Scientist: The target is the ribosomal protein L11 methyltransferase-like protein from Bdellovibrionota.

Target sequence: MSHFNHAANTWDSEEKISMMGELASKTREKLALSSKVDLLDVGCGTGLFSFEFIDQVKSITGIDTSEGMLEVFNNKAKGFDNIKSINIDLERDGLEMKFDLIISSMVFHHLDQPQKMLSKLASMLNEGGQIAIVDLETEDGSFHPRPKEMGVKHFGFSNEEVESWADSAKLKVSISTISTREKNGKSYAQFLAVFTR

Starting minibinder: MRRRRRRRRRIDDIRSIYERAYRLMDISIDSTSGLRAAIRELRRLMNDGRPPEFALRYYRLYYRIFARKLRRRQRRR

The two are predicted to dock like this:
């Protein structure tokens, strides 16, 4: 989390814009939303992922621990009465809100306890709601150049780990590979996990 | 210092894209005519400018944001 605070005060990278745009597009295709939703974006950063849903929402709530990231998010939100951000660490604090769609992209590998977070998010779902998590499949730690300094707590996740989150939260899950990134001669797959009751 | 036009800077480097997006947002917030002008500029950048793929994604994102804002203003009437 802290590594990303500094980046937001300058700009997103070309790589990040391309990656988050692609991941958001693939996620929208898989979700195939038929009605407008109250959306929560967990670890929303500058809003590159959440704002790709602008035409599918009744509201967007973005949460992040970085004030700098949220400053950029809030710029995109100007002039909307249905889009807001909250500076909160949801692993440590609570949020008394319910949502139709909860999304999080490239965030779970930074969490101390992703399983507990998934269970907390499940308790925040409206009837018929969904959770969509995008993250790295298991990798050898080389995706990030300095993983410990960058706050990486997990080198991606296996299907079995993601399925155990669903079991613990009493949800069903569908997992698919939606993208593959090439870096320094290595290939890194990214999954989408969609959790439903 | 800003005497060299169009050849001095790549219009689609990451910093200039951010500065442009912030300027277009500022124009759009105060009036419907400003919002329409921001939308026109984004269409020009996407169609005529031949931007690199990442910049095109960024402009499309803002285009959708402004188009949504315009539809919300029109619906309120």
């Amino acid at each position: 989390m802290s590594h990303f605070n500094h980046a937001a005060n300058t700009w997103d990278s070309e790589e990040k814009i391309s990656m988050m745009g692609e991941l958001a597009s693939k996620t929208r295709e898989k979700l195939a939303l038929s009605s407008k939703v109250d959306l929560l974006d967990v670890g929303c950063g500058t809003g590159l992922f959440s704002f790709e849903f602008i035409d599918q929402v009744k509201s967007i709530t973005g949460i992040d621990t970085s004030e700098g990231m949220l400053e950029v998010f809030n710029n995109k939100a100007k002039g909307f009465d249905n889009i807001k951000s909250i500076n909160i660490d949801l692993e440590r604090d609570g949020l008394e809100m319910k949502f139709d769609l909860i999304i999080s992209s490239m965030v779970f590998h930074h969490l101390d306890q992703p399983q507990k977070m998934l269970s907390k998010l499940a308790s925040m779902l409206n009837e018929g709601g969904q959770i969509a998590i995008v993250d790295l499949e298991t990798e050898d730690g080389s995706f990030h150049p300095r993983p410990k300094e960058m706050g990486v707590k997990h080198f991606g996740f296996s299907n079995e780990e993601v399925e155990s989150w669903a079991d613990s939260a009493k949800l069903k899950v569908s997992i698919s590979t939606i993208s593959t990134r090439e870096k320094n001669g290595k290939s890194y797959a990214q999954f989408l996990a969609v959790f439903t009751r | 210092m800003r005497r060299r036009r169009r050849r001095r800077r790549r219009i689609d480097d990451i910093r200039s894209i951010y500065e442009r997006a912030y300027r277009l947002m500022d124009i759009s917030i105060d009036s419907t005519s400003g919002l329409r002008a921001a939308i026109r500029e984004l269409r020009r950048l996407m169609n005529d400018g031949r931007p690199p793929e990442f910049a095109l994604r960024y402009y499309r994102l803002y285009y959708r944001i402004f188009a949504r804002k315009l539809r919300r203003r029109q619906r309120r009437r």

All structures and binding outcomes here are computed, not measured.

What do the binder changes Asn47 to Ala and Lys69 to Leu together do to affinity?

Colleague: They leave predicted affinity about the same, so the starting design remains the incumbent. Position 47 has no stable contact with the target either way. Leu69 gives up lysine's hydrogen bond to the backbone of target Lys78, but rests against target Gly79 as well as Phe80.

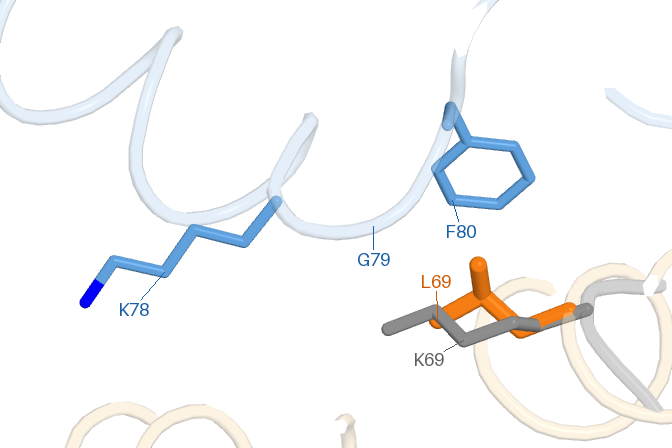
Lys69 to Leu is shown with the old side chain in gray, the new one in orange, and target Lys78, Gly79 and Phe80 in blue. Only one of the repeated predictions is pictured each time, with dashes for its possible hydrogen bonds; a bond that most other predictions lack is treated as absent in the text.

Scientist: Rank Phe54 to Trp against the incumbent: which binds more strongly?

Colleague: The incumbent is predicted to. Both rings, on the binder's third helix, lie against target Glu14 and Ile17, so the contacts don't explain the drop. The larger indole may fit less comfortably.

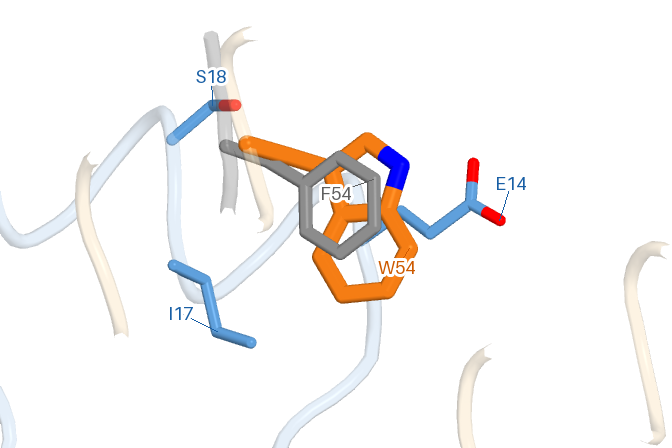
Phe54 to Trp is shown with target Glu14, Ile17 and Ser18.

Scientist: Is the Tyr62 to Arg mutant tighter or looser than the incumbent?

Colleague: Far looser, by prediction. Tyr62, also on the third helix, lies against target Lys76, while the mutant cannot be placed reliably. Replacing a ring with a positive charge beside that lysine plausibly trades packing for repulsion.

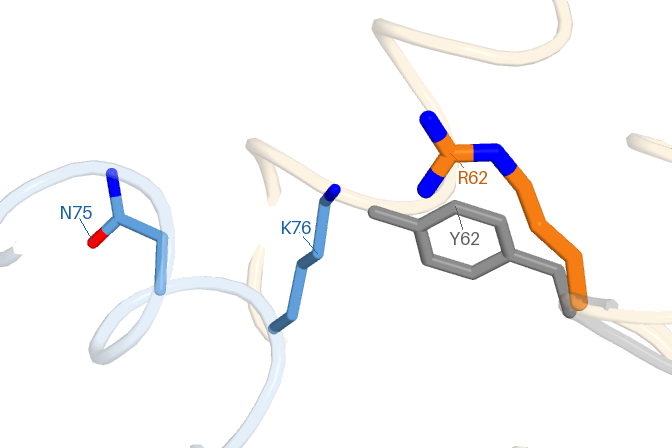
Tyr62 to Arg is shown with target Asn75 and Lys76.

Scientist: Does Phe54 to Ile bring stronger binding?

Colleague: No, modelled binding weakens sharply. Isoleucine still reaches target Glu14 and Ile17 and adds Ser18, but binder Arg15, Met25 and Tyr58 lose touch with target Trp11, Lys78 and Leu48, respectively. Being hydrophobic apparently isn't enough here, and the flat ring's shape may matter.

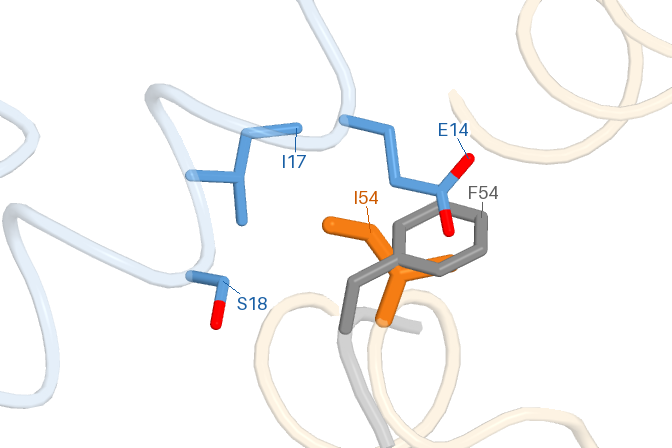
Phe54 to Ile is shown with target Glu14, Ile17 and Ser18.

Scientist: Would Phe54 to Met with Ile65 to Val be preferred over the incumbent?

Colleague: No, the incumbent is expected to bind far better. Binder Ile65 nestles against target Phe51, Lys76 and Phe80, a space valine may underfill. But the mutant has no dependable bound structure and also lacks the ring at 54, so neither change can be singled out.

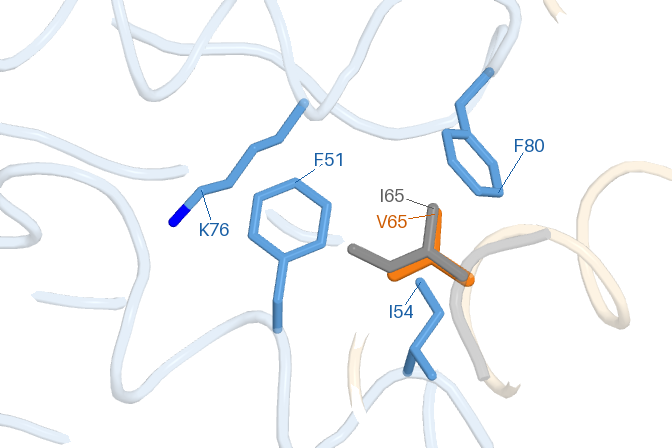
Ile65 to Val is shown with target Phe51, Ile54, Lys76 and Phe80.

Scientist: Does Phe54 to His with Leu61 to Ser make a better binder?

Colleague: No, a much poorer one in the predictions. Binder Leu61 sits against target Phe51 and Glu52. Both changes put more polar side chains at packing positions, which could explain the loss, though how this mutant would dock is unclear.

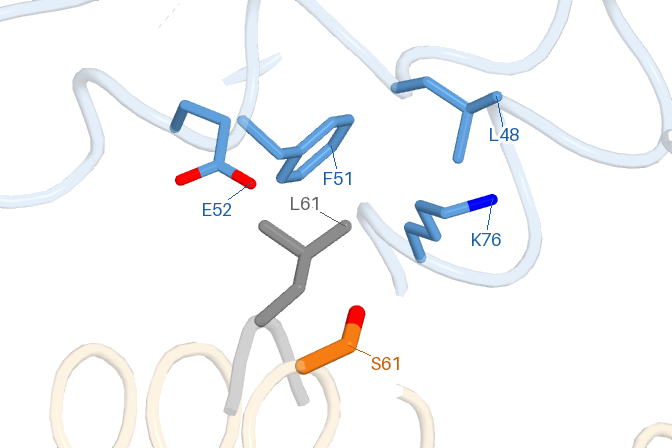
Leu61 to Ser is laid onto the earlier design's pose, with target Leu48, Phe51, Glu52 and Lys76.

Scientist: Tell me what Arg57 to Tyr does to affinity.

Colleague: It greatly lowers predicted affinity. Arg57 runs along target Ser18, Gly21 and Glu22. Tyrosine instead meets target Ile17, Leu48 and Lys76, hydrogen bonding to the lysine. The binder shifts, and its Tyr58 leaves target Leu48 while its Met25 leaves target Lys76. The new contacts seem to come at the neighbours' expense.

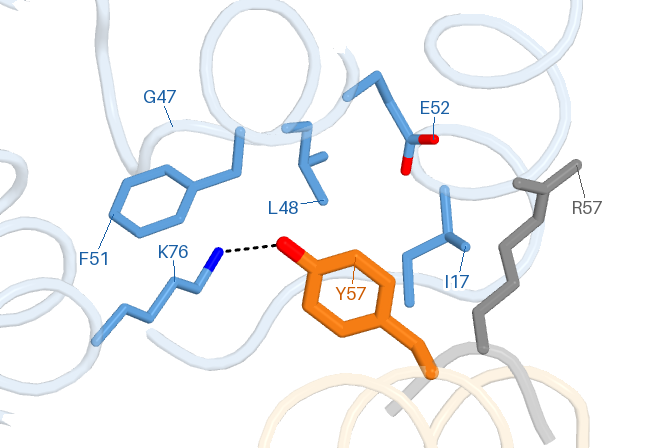
Arg57 to Tyr is shown with the old binder laid onto the new pose, beside target Ile17, Leu48 and Lys76.

Scientist: Which binds more strongly, the incumbent or Arg64 to Met with Ile65 to Ser?

Colleague: The incumbent, by a wide computed margin. Binder Arg64 forms a salt bridge with target Glu52, despite lying near target Arg28. Methionine cannot make that bridge, and serine offers little to the target phenylalanines beside binder position 65. Either loss could matter, and the mutant's placement is too uncertain to say more.

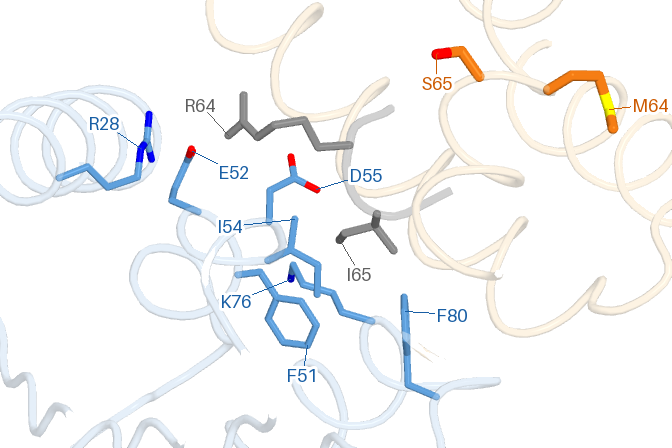
Arg64 to Met and Ile65 to Ser are laid onto the earlier design's pose, with target Arg28, Phe51, Glu52 and Phe80.

Scientist: Is the Phe54 to Glu mutant tighter or looser?

Colleague: Much looser, as modelled, and no convincing bound arrangement emerges. A carboxylate would probably repel target Glu14 and make a poor partner for the nonpolar target Ile17.

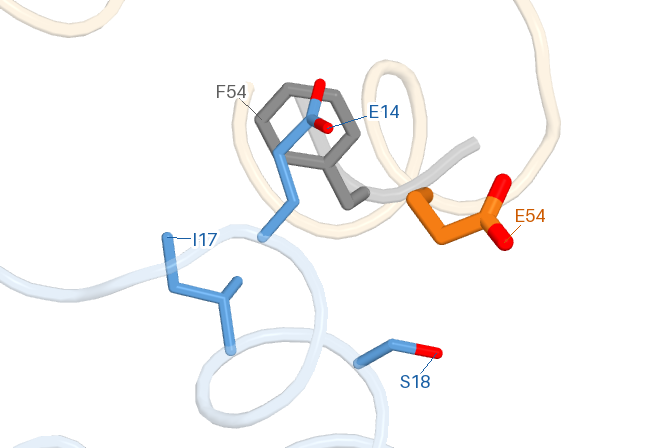
Phe54 to Glu is shown with target Glu14, Ile17 and Ser18.

Scientist: Does Arg3 to Pro with Arg68 to Ala strengthen binding?

Colleague: Yes, stronger binding is predicted, and this mutant becomes the incumbent. Binder Arg68 sits near the like charge of target Lys36. Alanine removes that pairing while still touching target Ile54 and Phe80. Position 3, in a loop, makes no lasting contact either way. Relief of repulsion is a reasonable explanation, but neither change is tested alone.

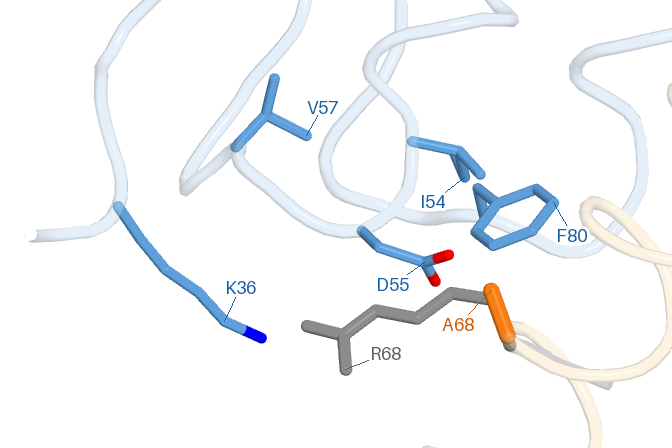
Arg68 to Ala is shown with target Lys36, Ile54 and Phe80.

Scientist: Would adding Met25 to Ile and Phe54 to Trp be preferable to this new incumbent?

Colleague: No, the incumbent is predicted to bind better. Met25, on the binder's first helix, spans target Asn75, Lys76 and Lys78, whereas the shorter isoleucine only grazes Asn75. Trp54 gains a hydrogen bond to target Glu14, but that change is unfavorable alone too, so position 25 need not be the cause.

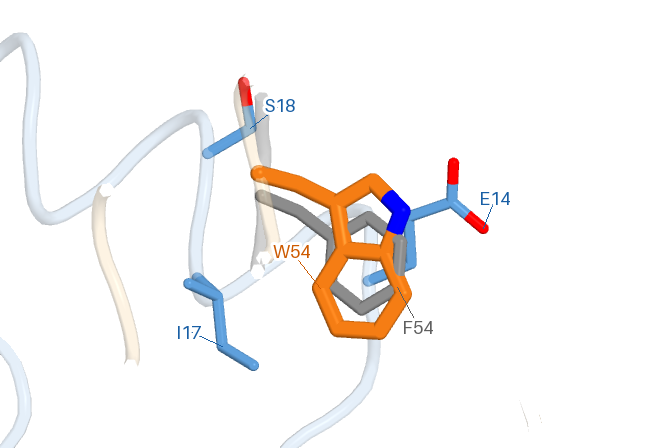
Phe54 to Trp is shown with target Glu14, Ile17 and Ser18.

Scientist: Is the Glu19 to Gln mutant a better binder?

Colleague: No, the predictions put them on par, and the incumbent stays. Glu19, on the first helix, leans on target Phe4, while glutamine just brushes target Asn5. Neither that contact nor the charge appears important.

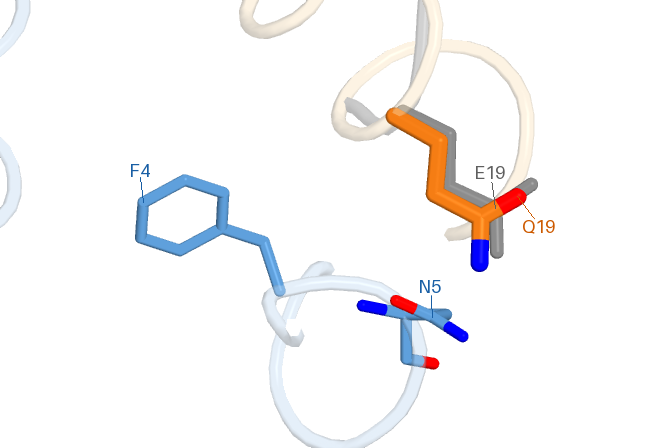
Glu19 to Gln is shown with target Phe4 and Asn5.

Scientist: What do Arg10 to Lys and Tyr22 to Lys do to affinity?

Colleague: They lower computed affinity. Loop position 10 has no persistent target contact with either residue. Binder Tyr22 rests on target His3 and Asn75, while lysine scarcely reaches Asn75, and binder Tyr18 loses its hydrogen bond to target Asp12. Losing the ring is the likelier cause, though it isn't isolated.

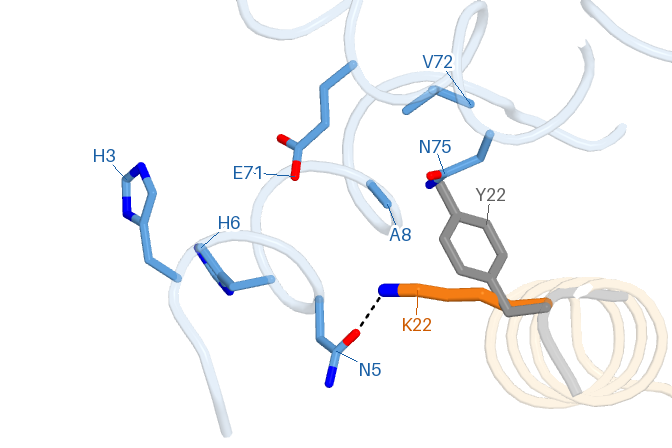
Tyr22 to Lys is shown with target His3, Val72 and Asn75.

Scientist: Rank Phe54 to Lys with Leu61 to Val against the incumbent.

Colleague: The incumbent is modelled as far stronger. Lys54 keeps contact with target Glu14 but loses Ile17. Leu61 covers target Leu48, Phe51 and Glu52, whereas valine only skims Glu52. Binder Arg57 also parts from target Gly21 and Glu22. Lost nonpolar packing at either changed position could be responsible.

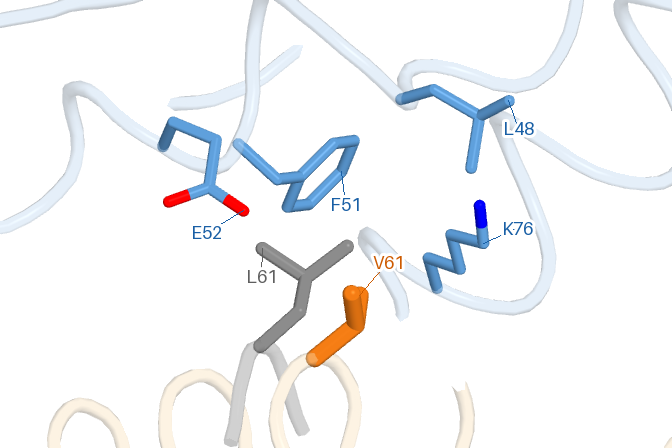
Leu61 to Val is shown with target Leu48, Phe51, Glu52 and Lys76.

Scientist: Is Glu19 to Pro with Arg57 to Lys tighter or looser?

Colleague: Looser, by prediction. Lysine keeps the charge but only lightly touches target Ile17, Ser18 and Gly21, and the binder shifts. Pro19 loses the contact with target Phe4 and may distort the first helix, since proline cannot donate a backbone hydrogen bond. Their effects can't be separated.

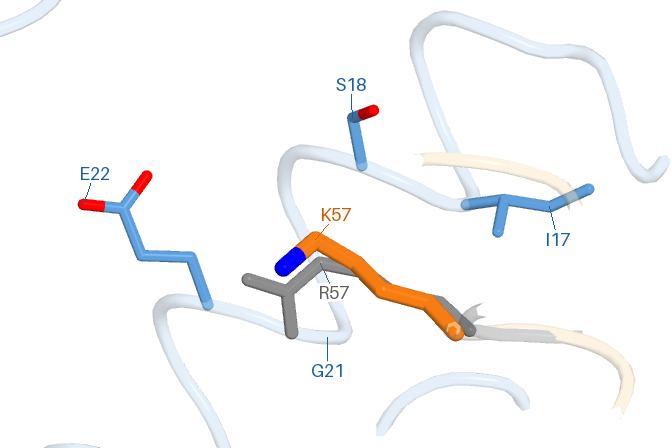
Arg57 to Lys is shown with target Ile17, Ser18, Gly21 and Glu22.

Scientist: Does Arg15 to Glu bring stronger binding?

Colleague: No, predicted binding weakens. In the incumbent, this first-helix arginine has no consistent target contact, and glutamate gains none. Binder Arg64 stops packing against target Glu52, but the contacts offer no clear explanation.

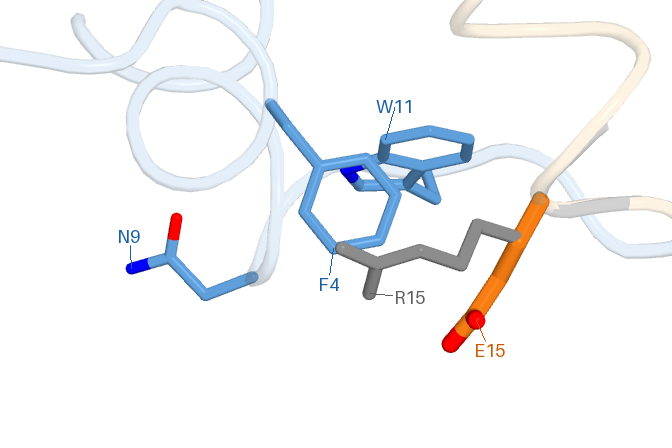
Arg15 to Glu is shown with target Phe4, Asn9 and Trp11.

Scientist: Would Arg15 to Leu be preferred over the incumbent?

Colleague: No, the incumbent is expected to bind better. Leucine makes glancing contact with target Ala8, and binder Glu53 loses its hydrogen bond to target Ser18. Both replacements at 15 remove a positive charge, so longer-range attraction may contribute, though that is speculation.

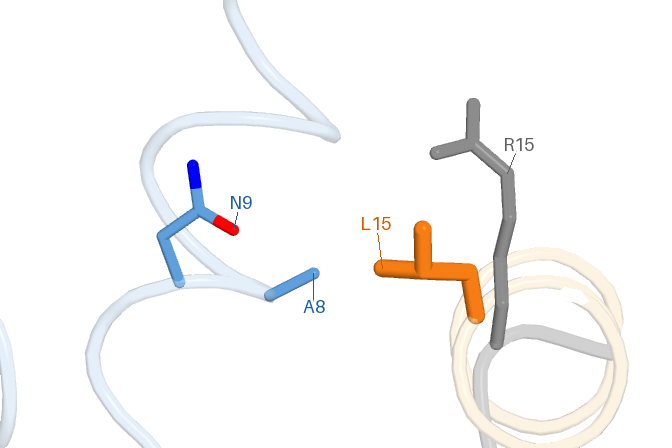
Arg15 to Leu is shown with target Ala8 and Asn9.

Scientist: Does Lys69 to Leu alone make a better binder than the incumbent?

Colleague: Yes, it is predicted to, and it becomes the incumbent. Leucine again trades the hydrogen bond to the backbone of target Lys78 for contact with Gly79, keeping Phe80. Binder Asp26 gains a salt bridge with target Lys78, though binder Arg64 loses some contact with target Glu52. A nonpolar side chain may suit the surface around target Phe80. The earlier tie includes Asn47 to Ala and lacks Pro3 and Ala68, so the benefit seems to depend on context.

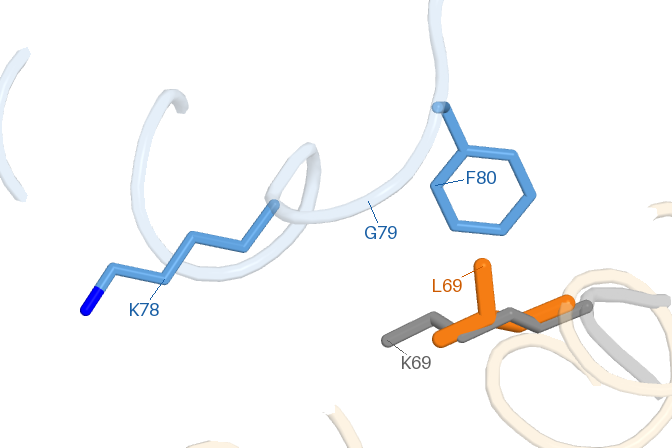
Lys69 to Leu is shown with target Lys78, Gly79 and Phe80.

Scientist: Which design is best overall?

Colleague: The one carrying Arg3 to Pro, Arg68 to Ala and Lys69 to Leu, which is predicted to bind far better than the start.

Final sequence: MRPRRRRRRRIDDIRSIYERAYRLMDISIDSTSGLRAAIRELRRLMNDGRPPEFALRYYRLYYRIFAALLRRRQRRR

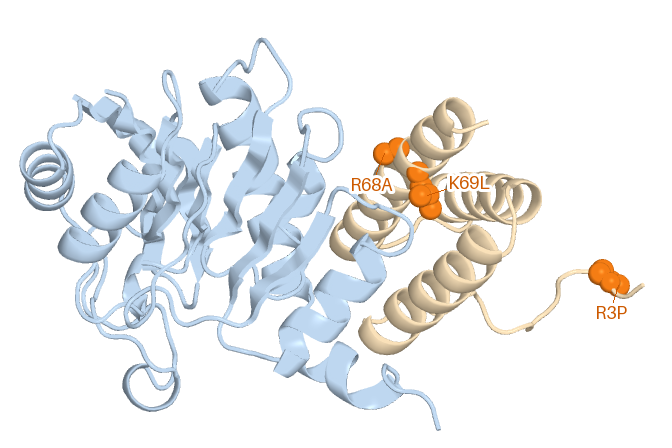
The final complex is shown with the target in pale blue, the binder in pale orange, and side chains that differ from the start as orange spheres.

Scientist: What does this target want from a binder?

Colleague: The predictions favor a third helix with closely fitting aromatic and aliphatic side chains. That means Phe54 against target Glu14 and Ile17, Tyr58 against target Ile17 and Leu48, Tyr62 against target Lys76, and Leu61 and Ile65 around target Phe51. Binder Arg57 lies along target Ser18, Gly21 and Glu22. Single changes support keeping Phe54, Arg57 and Tyr62, whereas Leu61 and Ile65 are changed only in pairs, and Tyr58 is untested.

Near target Phe80, the favored design has nonpolar Ala68 and Leu69. Its Arg64 pairs with target Glu52, its Arg71 with target Asp55, and its Arg72 and Arg76 with target Asp81. On the first helix, Tyr18 hydrogen bonds to target Asp12, Tyr22 and Met25 cover target Asn75, and Asp26 pairs with target Lys78. Binder Arg15 is worth keeping, while position 19 tolerates glutamine.

The predictions argue against a bulkier, branched or acidic side chain at binder position 54, tyrosine at 57, arginine at 62 and, less certainly, smaller residues at 61 and 65.